Client: Here is my target, a DUF7660 domain-containing protein from Pseudomonadota: MSVDDPRIVDLDVLLETVHDESTFIDFVDALAADFALEKELEDGKPVPYSAGLLGWENGTIDNFLGASARWGETGVFADKQNPWRRCAHILYAGKWYE

And here is my starting nanobody: EVQLVESGGGLVQPGGSLRLSCAASGFNFSYSMMSWVRQAPGKGLEWVAVILPSGTLTDYVDSVKGRFTISRDNAKKSLYLQMNSLRAEDTAVYYCARHYGPPSKRGGGSVVRGQGTLVTVSS

Backbone model:
């Protein structure tokens, strides 16, 4: 029951807390842990979806960073008054943007 | 297999409203960023709206802000677009899309989208 695992962090909710360097670093740590947890949860179990269990589309460093950069160019969720959250959004897009 | 099926389009007069729906399957909808895109006759794809996986944040192209509302129901694996105060320039085929945003200067990847639903705004 991966969806109900108490280790899963709601990254959208955590993004709302990002407003400074400390909270940005917390988000980066959570994003990394989310990737690691997806790999742990999928080990040895049937996956009911075609994408990763927690939604990861990009599993290599170059794809992740490239996706973040391409999303950042779009301007979606731009926030001049909270650049820390803006940067967190850019990295978050590395998870799912293609 | 990813499937996205749009519905709710039709003919409506200027100033009218429509609500589009999209039924999603074949992927973890609750962890996916979702978008609406549209294609007016003879034009390319235009990104319209985007919503985070939890529904906590949305963004829109300027021409529809204040008139359109994107929403989602993760339990029903459904995406919605409420369109109010419709104008002739909103006439287009509307598509539900996974992980799509406005084009970047390097180009985007292929958009994963359904077959679309036609919205015609005409007197």
């Amino acid at each position: 029951m991966s969806v109900d695992d108490p280790r899963i962090v709601d990254l959208d909710v955590l993004l709302e807390t990002v407003h400074d360097e400390s909270t940005f670093i917390d988000f980066v740590d959570a994003l990394a842990a989310d990737f690691a947890l997806e790999k742990e949860l999928e080990d040895g179990k049937p996956v009911p979806y075609s994408a990763g269990l927690l939604g990861w589309e990009n599993g290599t460093i170059d794809n992740f960073l490239g996706a973040s950069a391409r999303w950042g160019e779009t301007g979606v969720f731009a926030d001049k008054q909270n650049p820390w959250r803006r940067c967190a959004h850019i990295l978050y897009a590395g998870k799912w943007y293609e | 297999e990813v499937q996205l099926v749009e519905s709710g389009g039709g003919l409506v007069q200027p100033g009218g409203s429509l609500r589009l729906s999209c039924a999603a399957s074949g992927f973890n909808f609750s962890y996916s960023m979702m978008s609406w895109v549209r294609q007016a006759p003879g034009k390319g794809l235009e990104w319209v709206a985007v919503i985070l996986p939890s529904g906590t944040l949305t963004d829109y192209v300027d021409s529809v802000k204040g008139r359109f509302t994107i929403s989602r129901d993760n339990a029903k694996k459904s995406l919605y677009l409420q369109m109010n105060s419709l104008r002739a320039e909103d006439t287009a085929v509307y598509y539900c899309a996974r992980h799509y945003g406005p084009p970047s200067k390097r180009g985007g990847g292929s958009v994963v989208r359904g077959q679309g639903t036609l919205v015609t705004v005409s007197s």

Where do they meet?

Consultant: Numbering sequentially along each chain, rather than by an antibody scheme, the binder's CDR1 reaches target Y49, L54, W71 and W96. CDR2 covers target D12 and F77, while CDR3 meets target E57, W96 and the helix bearing R70 and E73. Every structure and binding effect we discuss is computed, not measured.

Client: Binder M33 rests against target W71 and W96. Does M to E at position 33 make a better or a worse binder?

Consultant: A worse one, by prediction, so M33 stays. This candidate cannot be placed reliably on the target. Burying a charge beside two tryptophans is probably costly.

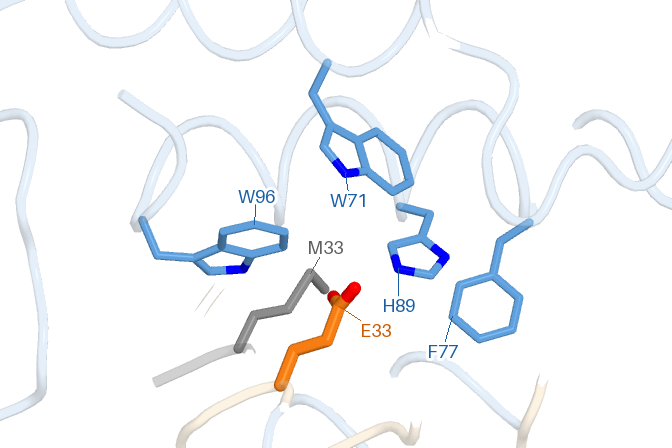
M to E at position 33, with the old side chain gray, the new one orange, and target W71, F77, H89 and W96 blue. The close-ups each come from a single predicted structure, whose polar contacts are dashed; the description keeps to bonds found in a majority of the models.

Client: Binder H99 contacts target E57 and W96, hydrogen-bonding to the latter's backbone. Is H to G at position 99 harmful or helpful to the complex?

Consultant: Helpful, as modelled, and this becomes the working design. Glycine only grazes target W96, Y97 and E98, so the gain may come from relieved crowding or a freer backbone.

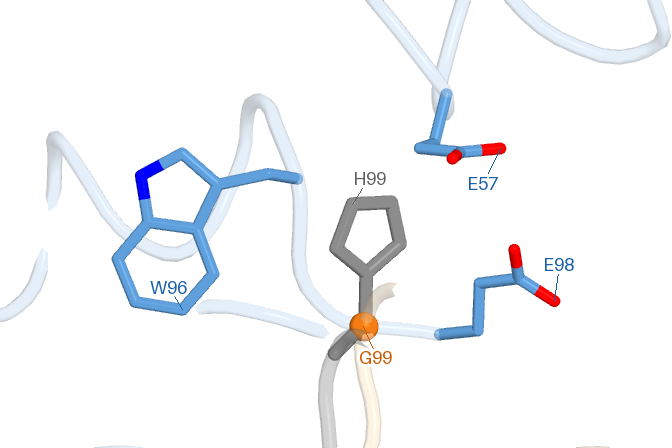
H to G at position 99, with target E57, W96 and E98.

Client: Binder D59 lies against target V76 and F77 and hydrogen-bonds to the F77 backbone. Would D to F at position 59 mature affinity?

Consultant: No, it erodes predicted affinity. Phenylalanine touches both residues but cannot make that bond, and binder W47 and V50 lose their hold on the same patch. A polar anchor seems worth more here than added hydrophobic bulk.

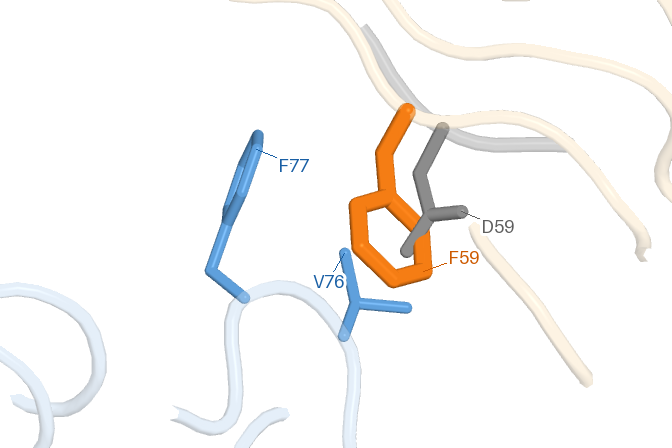
D to F at position 59, with target V76 and F77.

Client: Binder G99 skims target W96, Y97 and E98. Is G to K at position 99 an improvement over the working design?

Consultant: No, a predicted step backward. Lysine forms salt bridges with target E57 and E98, but binder G109 loses its backbone hydrogen bond to E98. Fitting the side chain in probably shifts the loop.

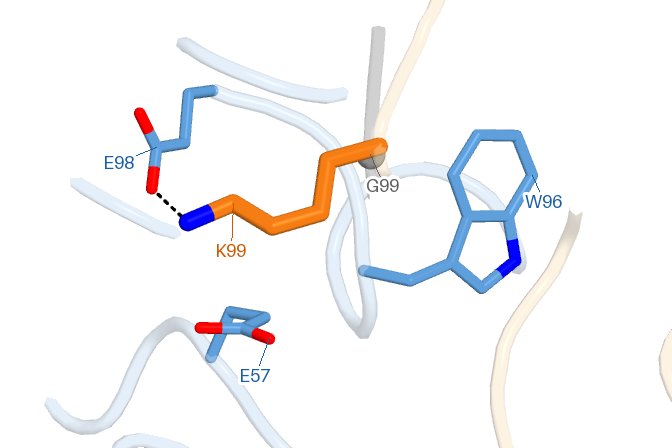
G to K at position 99, with target E57, W96 and E98.

Client: Binder G101 brushes target W71 and Y97. Is the binder better or worse with G to F at position 101?

Consultant: Far worse, the prediction says. The ring finds no lasting partner, while binder M33 loses target W71, and binder W47 and D59 lose target V76. Its bulk likely disturbs how the nanobody sits.

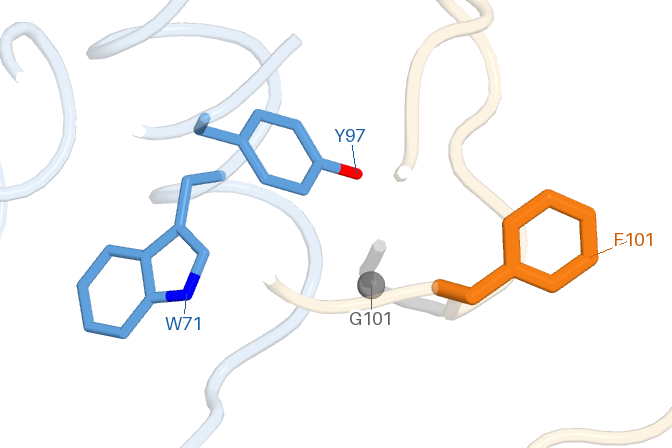
G to F at position 101, with target W71 and Y97.

Client: Back to binder G99 and its faint contact with target W96, Y97 and E98. Does G to W at position 99 help or harm?

Consultant: It greatly harms computed binding. Tryptophan nestles against target W71, W96 and Y97, but binder G109 trades its backbone bond with target E98 for one with Y97. As with lysine, new contacts apparently cannot repay a displaced loop.

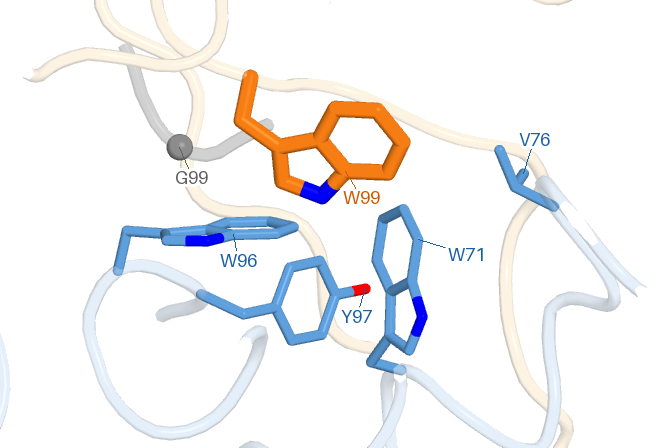
G to W at position 99, with target W71, V76, W96 and Y97.

Client: Binder P53 only just reaches target D12 and Y92. Would P to G at position 53 count as affinity-maturing?

Consultant: No, expected affinity falls sharply. Glycine gains a backbone hydrogen bond to target D12, so the contacts don't explain the drop. Proline's rigidity may hold CDR2 in shape.

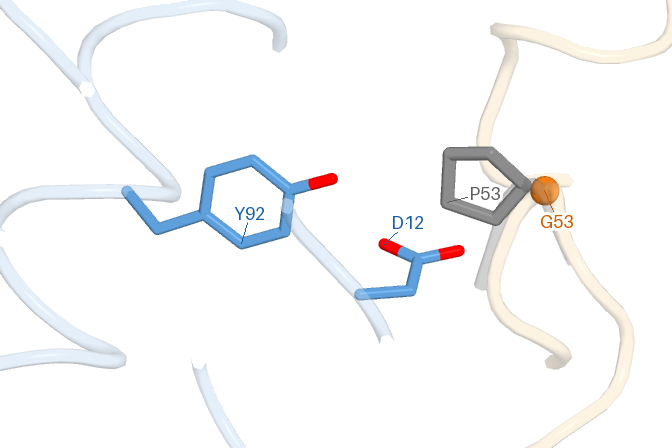
P to G at position 53, with target D12 and Y92.

Client: Binder N28 hydrogen-bonds to the backbone of target L53. Does N to W at position 28 improve on the working design?

Consultant: No, it is modelled as a step backward. Tryptophan spreads over target P48, Y49, A51 and L53 and bonds to the backbones of A51 and G52. However, binder Y31 loses target I8, so the larger ring may unsettle its neighbours.

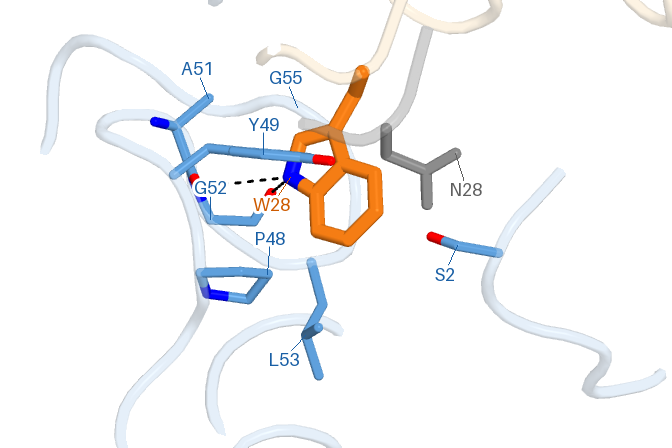
N to W at position 28, with target P48, Y49, A51, G52 and L53.

Client: Binder M33 still leans on target W71 and W96. Does M to P at position 33 give a better or a worse binder?

Consultant: A better one, as computed, so P33 joins G99 in the working design. Proline keeps only target W96, but binder Y31 gains a backbone hydrogen bond to it, binder P53 settles against it, and binder L52 reaches target Y92. Contacts with target I8, D12 and E73 are lost. A compact, rigid residue may let its neighbours close around the aromatic patch.

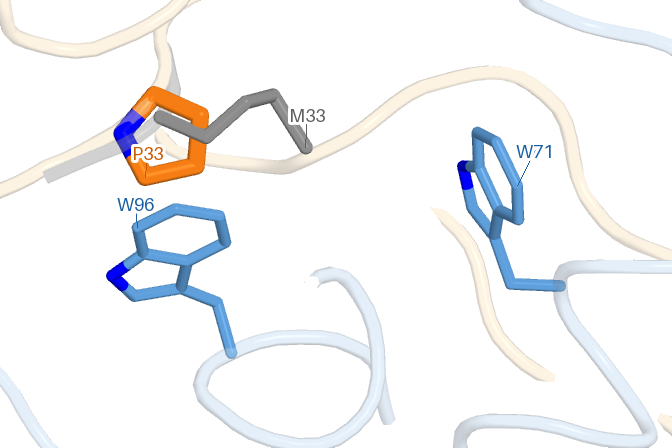
M to P at position 33, with target W71 and W96.

Client: Binder P53 now sits against target W96. In this setting, is P to G at position 53 harmful or helpful?

Consultant: Harmful, by prediction. Glycine again bonds through its backbone to target D12, but gives up W96. Losing in both settings suggests that proline's stiffness matters beyond its packing.

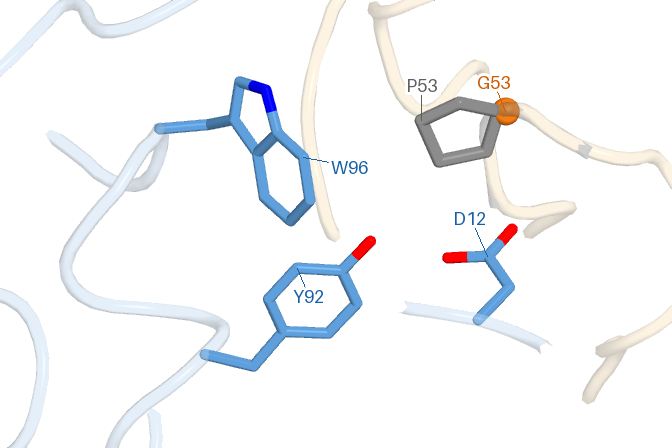
P to G at position 53, with target D12, Y92 and W96.

Client: Binder P33 contacts target W96. Would P to L at position 33 mature affinity?

Consultant: No, modelled affinity declines. Leucine touches target W71 and W96, as methionine does, and the gains at binder Y31, L52 and P53 disappear. That supports the idea that proline helps through its neighbours.

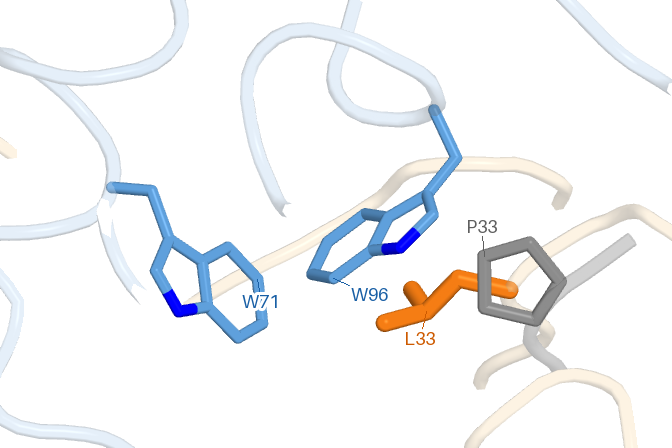
P to L at position 33, with target W71 and W96.

Client: Binder R106 lies along target R70 and E73, forming a salt bridge with the latter. Is R to H at position 106 an improvement?

Consultant: No, it is predicted to be on par, so R106 stays. Histidine keeps target R70 and hydrogen-bonds to E73, which may largely replace the salt bridge.

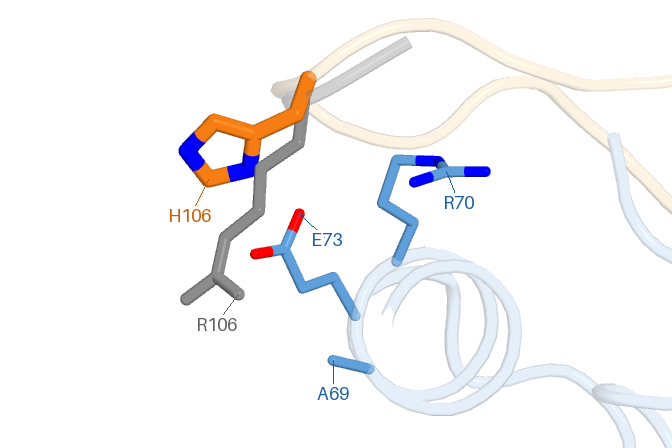
R to H at position 106, with target A69, R70 and E73.

Client: Binder G108 lightly contacts target Y97 and E98. Does G to Y at position 108 leave the binder better or worse?

Consultant: Worse, as modelled. Tyrosine merely grazes target E98, while binder Y31, Y100 and S104 lose hydrogen bonds to target W96, W71 and R70, respectively. The ring probably distorts CDR3 for little return.

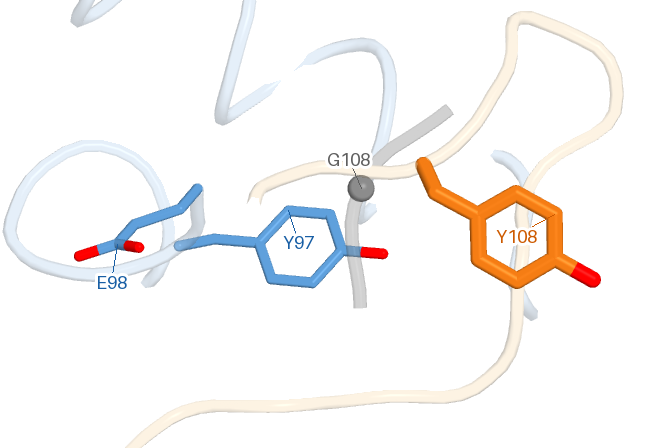
G to Y at position 108, with target Y97 and E98.

Client: Binder T58 has a glancing contact with target F77. Is T to A at position 58 helpful or harmful?

Consultant: Neither; the computed effect is roughly neutral, and T58 stays. Alanine touches target F77 just as lightly, suggesting that this side chain contributes little.

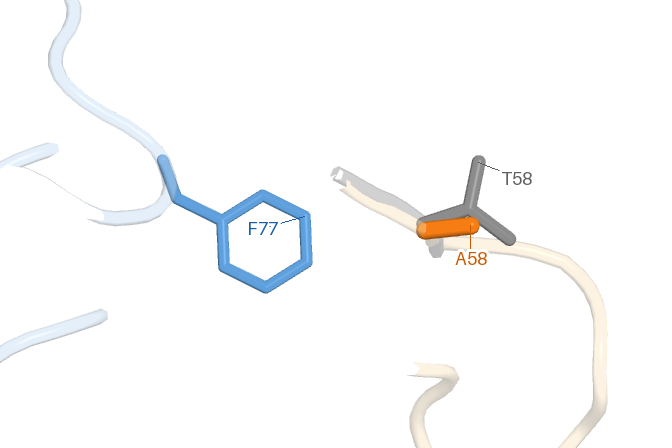
T to A at position 58, with target F77.

Client: Binder Y100 presses against target W71, A93 and W96, with a backbone hydrogen bond to W71. Would Y to K at position 100 be an affinity-maturing mutation?

Consultant: Yes, it matures predicted affinity, and the working design takes K100. Lysine exchanges those contacts for a salt bridge with target E98. Binder Y31 and P53 lose their links to target W96, but binder Y31, S104 and R106 gain contacts with target I8, E73 and A69, respectively. Charge pairing and this resettling plausibly outweigh the lost aromatic packing.

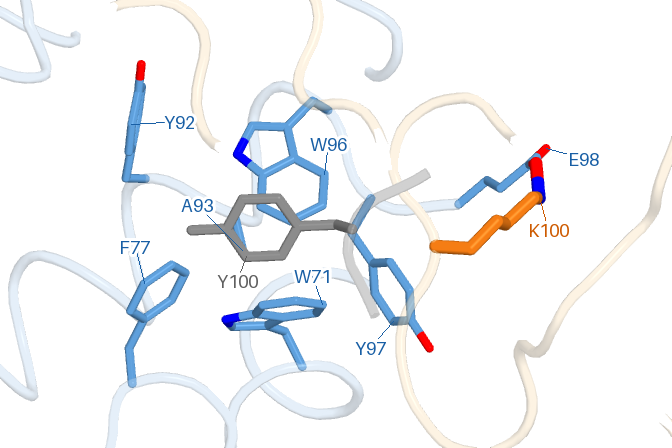
Y to K at position 100, with target W71, A93, W96 and E98.

Client: Binder G107 brushes target R70. Does G to M at position 107 improve on the working design?

Consultant: No, it is expected to be a step backward. Methionine still hardly reaches target R70, and although binder R98 gains a salt bridge with target E98, binder R106 loses its backbone bond to target E73. Glycine may permit the turn that bond needs.

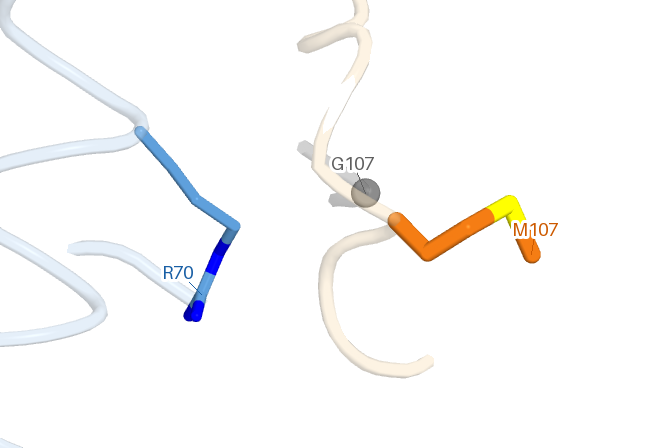
G to M at position 107, with target R70.

Client: Binder G108 now skims target R70 and E98. Is the binder better or worse with G to Q at position 108?

Consultant: Neither; predicted binding stays comparable, and G108 remains. Glutamine has no consistent target partner, though binder R98 gains a salt bridge with target E98. A flexible polar chain can perhaps escape into solvent more easily than tyrosine's ring.

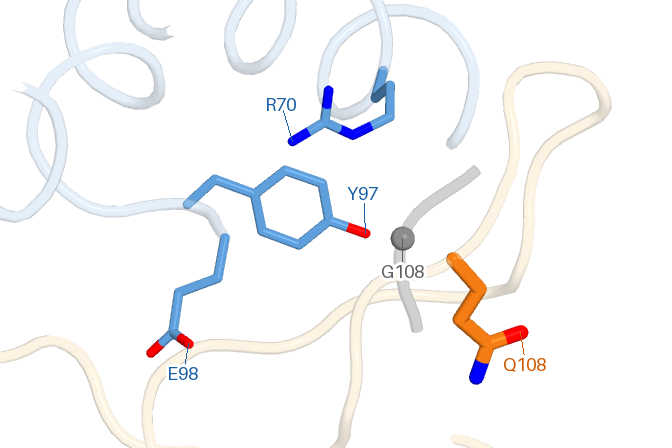
G to Q at position 108, with target R70, Y97 and E98.

Client: Binder G99 now grazes target W96 and Y97. Is G to E at position 99 harmful or helpful?

Consultant: Very harmful, by prediction. Glutamate scarcely reaches target Y97, and binder Y31 and R106 lose target I8 and A69. Repulsion from target E57 and E98 may contribute, but histidine, lysine and tryptophan also trail glycine, which points to limited room or backbone geometry.

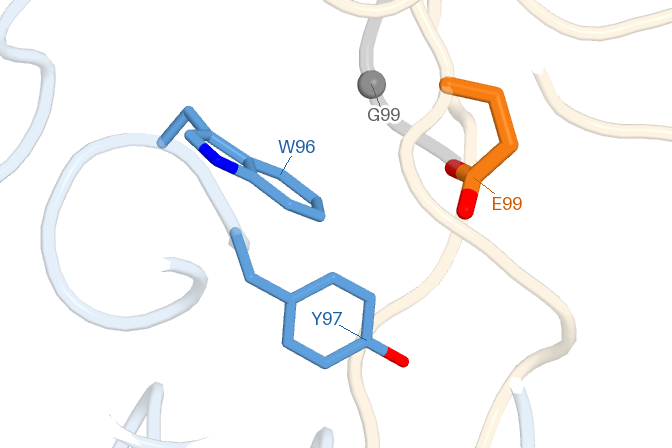
G to E at position 99, with target W96 and Y97.

Client: Which design comes out best overall?

Consultant: The one carrying M to P at position 33, H to G at position 99 and Y to K at position 100. It is predicted to bind far better than the start, with a confidently modelled interface.

Its sequence is: EVQLVESGGGLVQPGGSLRLSCAASGFNFSYSPMSWVRQAPGKGLEWVAVILPSGTLTDYVDSVKGRFTISRDNAKKSLYLQMNSLRAEDTAVYYCARGKGPPSKRGGGSVVRGQGTLVTVSS

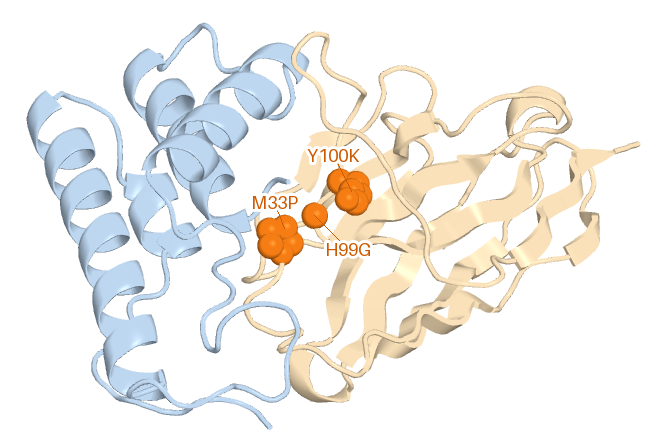
The whole final complex, with the target pale blue, the binder pale orange, and side chains that differ from the start as orange spheres.

Client: So what does this target want from a binder?

Consultant: The predictions favor hydrophobic cover for target V76 and F77, supplied by binder W47, V50, L52, L57 and P102, with binder D59 anchoring the F77 backbone. Binder F27, N28 and Y31 meet the target loop from Y49 to L54. The target's acidic residues take polar or positive partners: D12 pairs with binder S54, E57 with binder R98, E98 with binder K100, and E73 with binder residues 104 to 106. Many of these roles rest on modelled contacts alone, without a mutation to test them.

Loop shape appears just as important. The predictions favor proline at binder positions 33 and 53 and glycine at 99, 101 and 107, while tolerating alanine at 58, histidine at 106 and glutamine at 108. They argue against glutamate at 33 or 99 and large aromatic rings at 28, 59, 99, 101 or 108, even where such a ring adds contacts of its own.